Researcher: The site on this bacterial DUF6881 domain-containing protein mixes aromatic and aliphatic side chains with many acidic ones. How can a nanobody cover the greasy parts while accommodating those charges?

The target is: MSQARSYLRVEWVHDFATEPVMLYSELDDEMWELRKVEVFRNGTAGCADQNGRTGDTKLSKEPLPSIEEIGADPQFKPVEIGADEFEKIWTQYAS

The starting nanobody is: QVQLQESGGGLVQPGGSLRLSCAASGSIDIGYWMGWYRQPPGKQREWVATIDGYGKTYYADSVKGRFAISRDNAKNTVYLQMNDLKPEDTAVYYCNANRKLEFSWGQGTQVTVSS

Structure prediction before any mutation:
Amino acid sequence: MSQARSYLRVEWVHDFATEPVMLYSELDDEMWELRKVEVFRNGTAGCADQNGRTGDTKLSKEPLPSIEEIGADPQFKPVEIGADEFEKIWTQYAS
Amino acid sequence: QVQLQESGGGLVQPGGSLRLSCAASGSIDIGYWMGWYRQPPGKQREWVATIDGYGKTYYADSVKGRFAISRDNAKNTVYLQMNDLKPEDTAVYYCNANRKLEFSWGQGTQVTVSS
């Protein structure tokens, strides 16, 4: 069977102009990022996968924390999303 | 990746105070959120406090009014002043640096609040 995948959308609440405000992650069953999209306040984005990246966006060098750990800090608003939502964002910004 | 080292833990009586320090290797710029988490015995790690690059602070309800997080950019150091300590504050305290959900963790420092 294929390895199970999960998808997160994390709103990051801050006032910085140079940091992303929305982060999308495709994760394996051990919470390692397989693909990532960072969306910035001005509407631009950075993308990363195992083959390459755009901008300064990089896949995490560690497993992501659990959704509960991410959401414990009120600056982050994580939501588990479906593969279709992630793929829409990926296609929009990584193509 | 930032490397983090905590210090200042120990044994303290209820009502006492401790100040934890977290030294970061390398420059911590405006994009780093610095924070503290703790892991009580037999429980999962929980968030305690965060300070952003502009110095705005955020606290868990259980510590609000008793703990104060602060940041010294010249020393690349983050502090947690813990006052009016209670037995339920007993935990291993971890410093955290967060840049775009890339979490870096220290090794932890034990805080024990017991008479």

Modeller: All structures and outcomes here are computed, not measured. Numbering runs sequentially along each chain, without an antibody scheme. Initially, binder Trp33 rests on target Trp12, His14, Phe16 and Gln75, while binder Leu101 meets a hydrophobic patch. Binder Arg45, Arg99 and Lys100 pair with target Glu69, Glu19 and Glu38, respectively.

Researcher: Could I30E/G31N/F103R, in CDR1 and CDR3, boost affinity?

Modeller: No, predicted binding falls, and the new contacts are uncertain. Originally, binder Ile30 covers target Phe16, Gly31 grazes the surface, and Phe103 lies against target Pro65. Charges may suit those nonpolar contacts poorly.

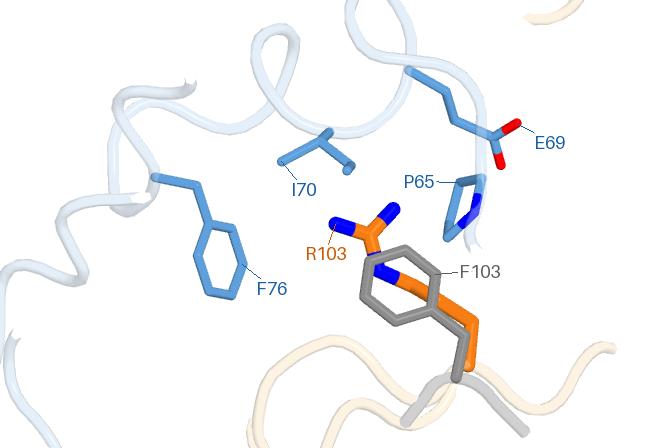
F103R beside target Pro65, Glu69, Ile70 and Phe76, with the old side chain gray, the new orange and target residues blue. The close-ups each come from a single predicted structure, whose polar contacts are dashed; the text counts only contacts that most of the models share.

Researcher: Will the target be bound less tightly after G31L/L101I/E102D?

Modeller: Yes, less tightly, by prediction, with no reliable arrangement. Binder Leu101 normally nestles against target Val10, Leu23 and Phe76, while Glu102 brushes target Ser60 and Lys61. Isoleucine branches nearer the backbone and may fit poorly, though any of the mutations could be responsible.

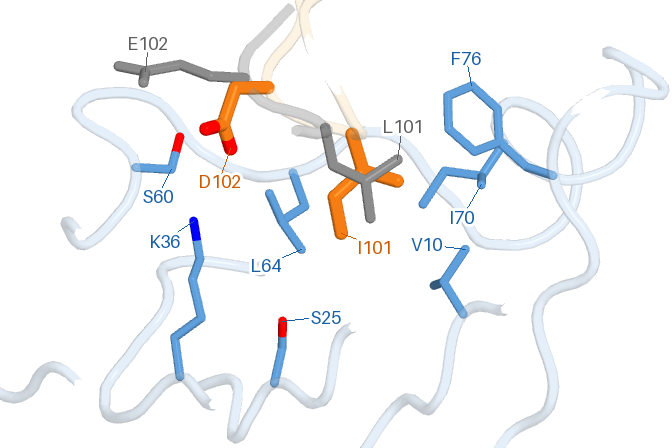
L101I and E102D near target Val10, Ser60, Ile70 and Phe76.

Researcher: Does G31D/R99M/F103W make this binder stickier?

Modeller: No, it is predicted to be less sticky, and its placement is doubtful. Methionine cannot keep binder Arg99's salt bridge to target Glu19, Asp31 adds negative charge near that acid, and tryptophan may crowd target Pro65.

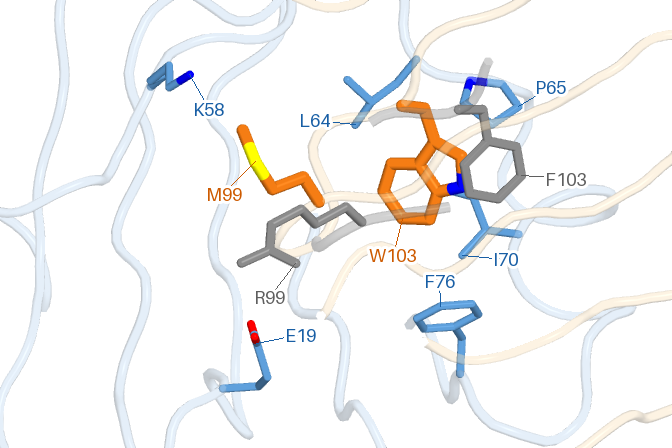
F103W and R99M near target Glu19, Pro65 and Phe76.

Researcher: With I30R/M34L/E102D, does the binder become less sticky?

Modeller: Yes, predicted binding weakens, with no dependable pose. Binder Ile30's hydrophobic contact with target Phe16 may be missed. However, Met34, which has no steady contact, could matter internally, and position 102 shortens too.

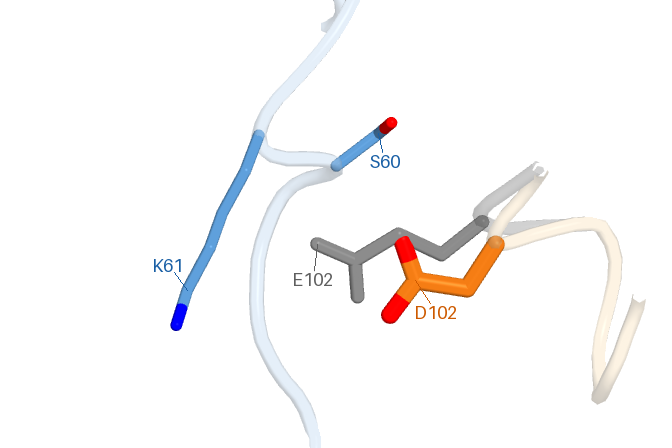
E102D beside target Ser60 and Lys61.

Researcher: Could Y58N, in CDR2, boost binding?

Modeller: No, the model expects weaker binding and cannot place the binder firmly. Binder Tyr58 has no steady hold on the target, so contacts don't explain this.

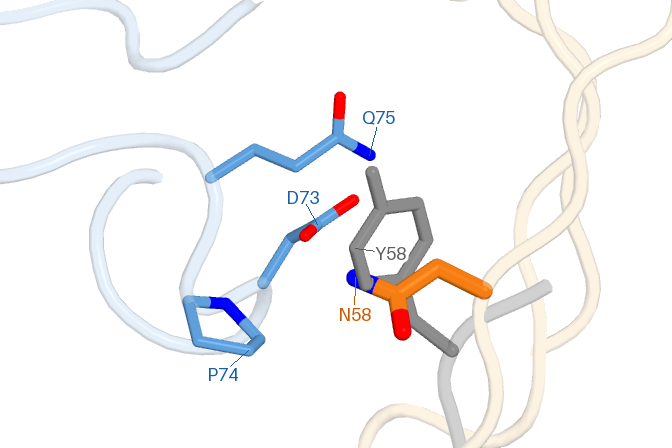
Y58N near target Asp73, Pro74 and Gln75.

Researcher: Will the target be held less tightly after T50A/E102D/F103L?

Modeller: Yes, far less tightly in the prediction, with the pose unresolved. Alanine lacks the hydroxyl through which binder Thr50 hydrogen-bonds to target Asp73, and leucine offers target Pro65 no flat ring. Either could contribute, as could the shorter Asp102.

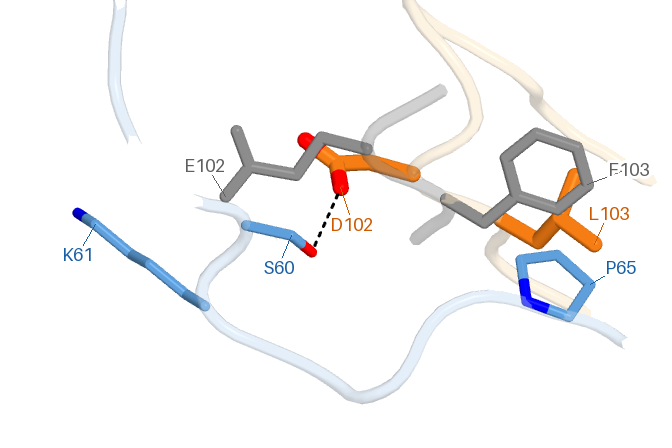
F103L and E102D near target Ser60, Lys61 and Pro65.

Researcher: Does G31S/T50S/N98S, spanning all three CDRs, make it stickier?

Modeller: No, about equally sticky, as modelled. Binder Ser31 makes no steady contact, Ser50 only skims target Asp73, and position 98 trades packing on target Phe76 for a hydrogen bond to Gln75. Binder Trp33 loses target His14, while Lys100 and Phe103 gain packing on target Glu38 and Phe76, respectively. These shifts may cancel, and the starting design stays.

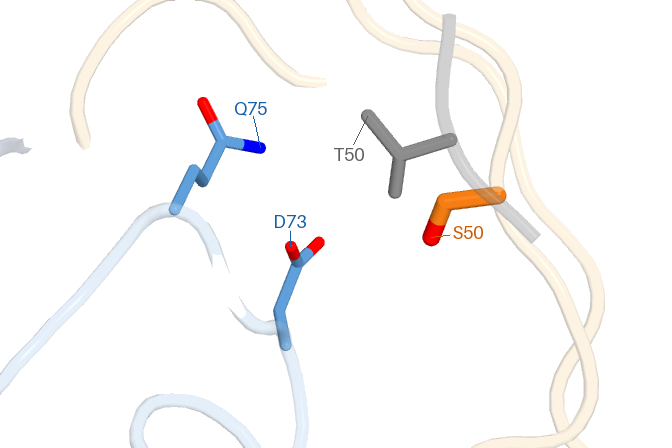
T50S beside target Asp73 and Gln75.

Researcher: With N98V, does it become less sticky?

Modeller: No, predicted binding stays about level. Binder Val98 rests on target Phe76 as asparagine does, and binder Tyr37 gains a hydrogen bond to target Glu69's backbone. Position 98 apparently tolerates small side chains, polar or not. The mutation is not kept.

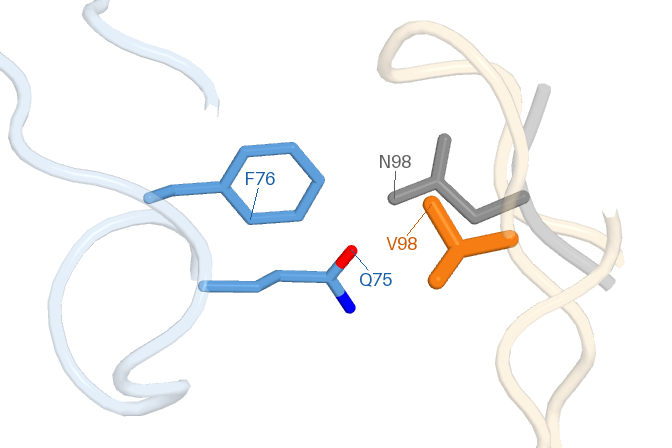
N98V beside target Gln75 and Phe76.

Researcher: Could Y32N, in CDR1, boost affinity?

Modeller: Yes, predicted binding rises greatly, making this the best design so far. Neither tyrosine nor asparagine steadily touches the target. Elsewhere, binder Lys100 gains packing on target Glu38, and binder Glu102 settles against target Glu62 despite their like charges. The effect may come indirectly through loop shape, since contacts alone don't explain it.

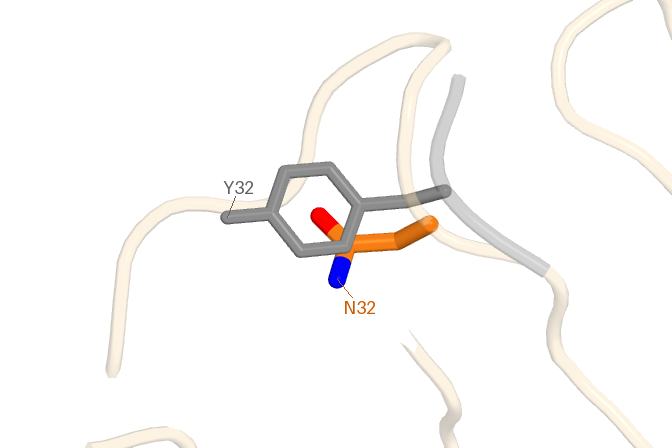
Y32N, with no target residue close enough to draw.

Researcher: Building on that, will the target be bound less tightly after G31R/T50D/L101I?

Modeller: Yes, much less tightly, the model suggests, and no clear pose emerges. Asp50 replaces the binder's hydrogen-bond donor to target Asp73 with a potentially repelling charge. Arg31 adds bulk near target Glu19, and Ile101 reshapes the residue that now meets target Val10, Leu64, Ile70 and Phe76.

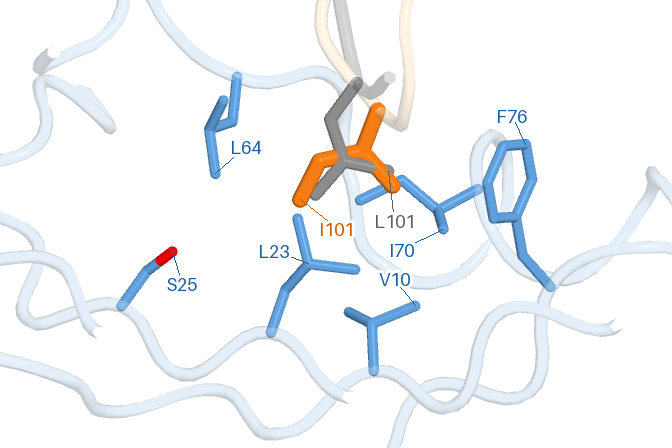
L101I among target Val10, Leu64, Ile70 and Phe76.

Researcher: Does W33Q/N98L/K100Y make it stickier?

Modeller: No, it is expected to be far less sticky, with its position uncertain. The binder gives up Trp33's broad ring against target Trp12, His14 and Phe16, along with Lys100's salt bridge to target Glu38. Both losses are plausible causes, though Leu98 also adds bulk beside target Phe76.

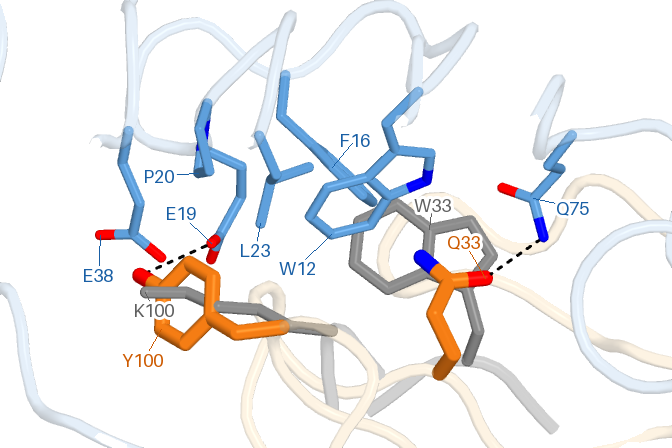
K100Y and W33Q near target Trp12, Phe16, Glu38 and Gln75.

Researcher: With G53A/N98S/L101Y, does it become less sticky?

Modeller: Yes, predicted binding drops sharply, leaving no trustworthy pose. Binder Gly53 only grazes target Phe16, and Ser98 is tolerated in an earlier combination. Suspicion therefore falls on Tyr101, whose ring and hydroxyl may not fit the hydrophobic patch around target Val10 and Phe76.

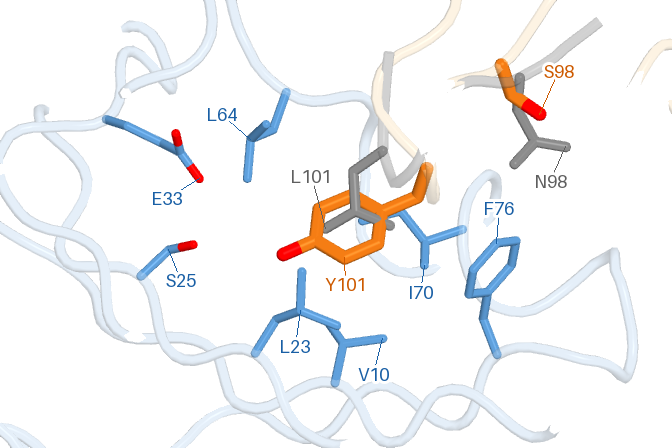
L101Y and N98S near target Val10, Ile70 and Phe76.

Researcher: Could G53W/Y54G/Y58N, all in CDR2, boost binding?

Modeller: Yes, predicted binding improves, and this becomes the best design so far. Binder Trp53 takes over covering target Phe16 from position 54, where glycine now just brushes it. Asn58 lightly touches target Pro74, and binder Asn98 gains a hydrogen bond to target Gln75. Y58N alone fares worse in the starting design, so context seems to matter, and no single mutation can take the credit.

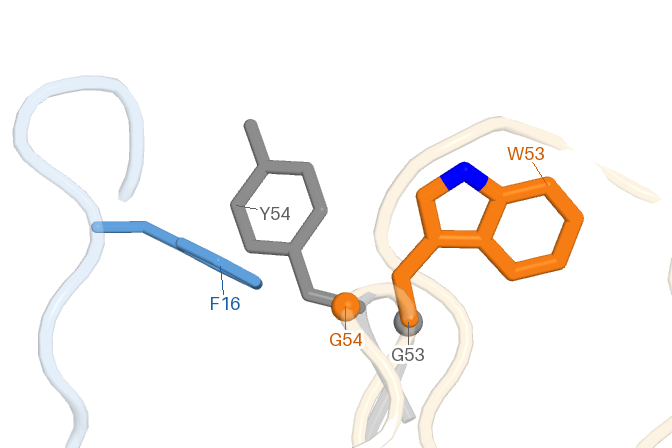
Y54G and G53W beside target Phe16.

Researcher: Will the target be held less tightly after I30S?

Modeller: No, about equally tightly, by prediction. Binder Ile30 no longer has a steady target contact, and serine makes none, which may explain the indifference. The best design so far is unchanged.

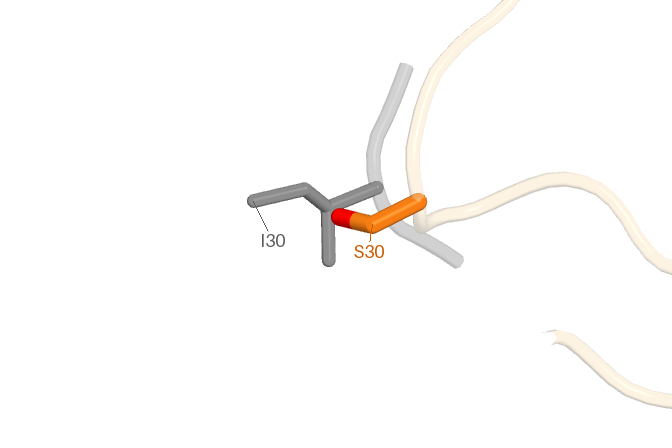
I30S, with no target residue near enough to show.

Researcher: Does D29S/I30S/W53V make it stickier?

Modeller: Yes, stickier in the model, and all three mutations are kept. Binder Val53 still packs against target Phe16, so a large ring seems unnecessary. Positions 29 and 30 make no steady contact before or after. I30S alone changes little, pointing toward the smaller Val53 or the removal of Asp29's charge opposite an acidic site, though neither is isolated.

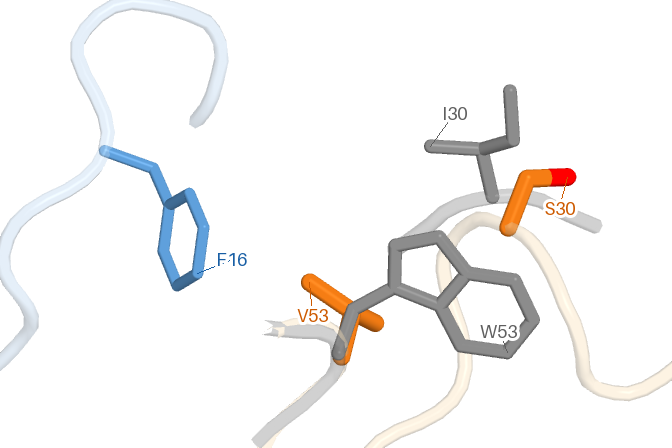
W53V and I30S, with target Phe16.

Researcher: With D52I/L101F/E102D, does it become less sticky?

Modeller: Yes, far less sticky, as predicted, and the new contacts cannot be trusted. Binder Asp52 normally lies against target Phe16, and Phe101 may overfill leucine's patch. Binder Glu102 by now hydrogen-bonds to target Ser60 and the Lys61 backbone, which the shorter aspartate may not reach.

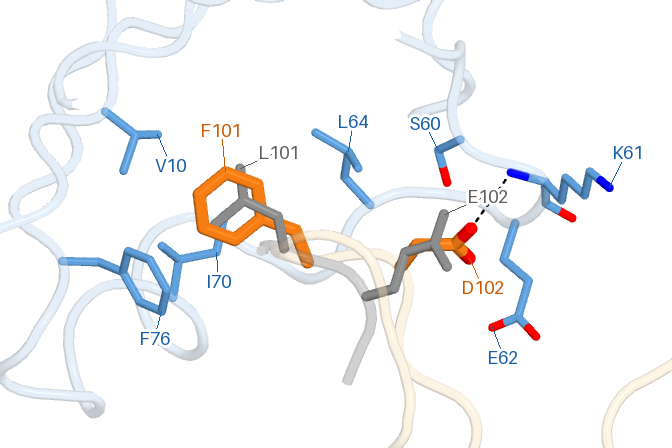
L101F and E102D near target Val10, Ser60, Lys61 and Phe76.

Researcher: Which design is best overall?

Modeller: The one carrying D29S/I30S/Y32N/G53V/Y54G/Y58N. It has a confidently modelled interface and is predicted to bind far better than the start.

Its sequence is: QVQLQESGGGLVQPGGSLRLSCAASGSISSGNWMGWYRQPPGKQREWVATIDVGGKTNYADSVKGRFAISRDNAKNTVYLQMNDLKPEDTAVYYCNANRKLEFSWGQGTQVTVSS

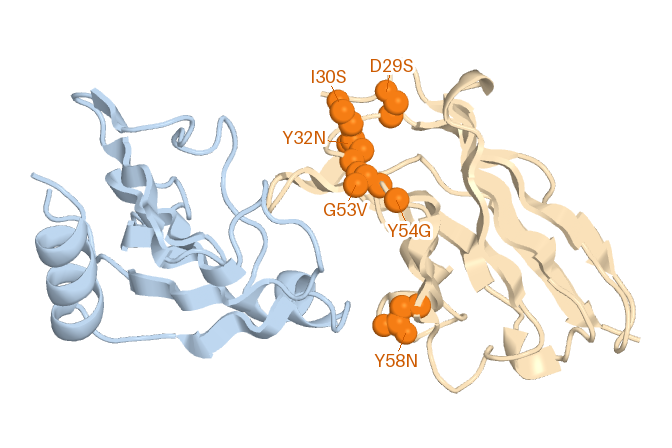
The final complex, target pale blue and binder pale orange, with side chains that differ from the start as orange spheres.

Researcher: What does this target want from a binder?

Modeller: The predictions favor hydrophobic cover with polar partners around it. Binder Trp33 spans target Trp12, His14 and Phe16, with Val53 also covering Phe16. Binder Leu101 meets target Val10, Leu64, Ile70 and Phe76, while Phe103 and Trp47 rest on target Pro65 and Pro74, respectively.

For the acids, binder Arg45, Lys56 and Lys100 pair with target Glu69, Asp15 and Glu38, and Thr50 hydrogen-bonds to target Asp73. The models also favor a small side chain at binder position 98, glutamate's reach at 102, and asparagine over tyrosine at 32, despite its lack of steady contact.

They discourage replacing binder Trp33, Lys100, Leu101 or Phe103, shortening Glu102, or removing Thr50's hydroxyl. Those warnings all come from combined mutations, so each individual one remains an inference.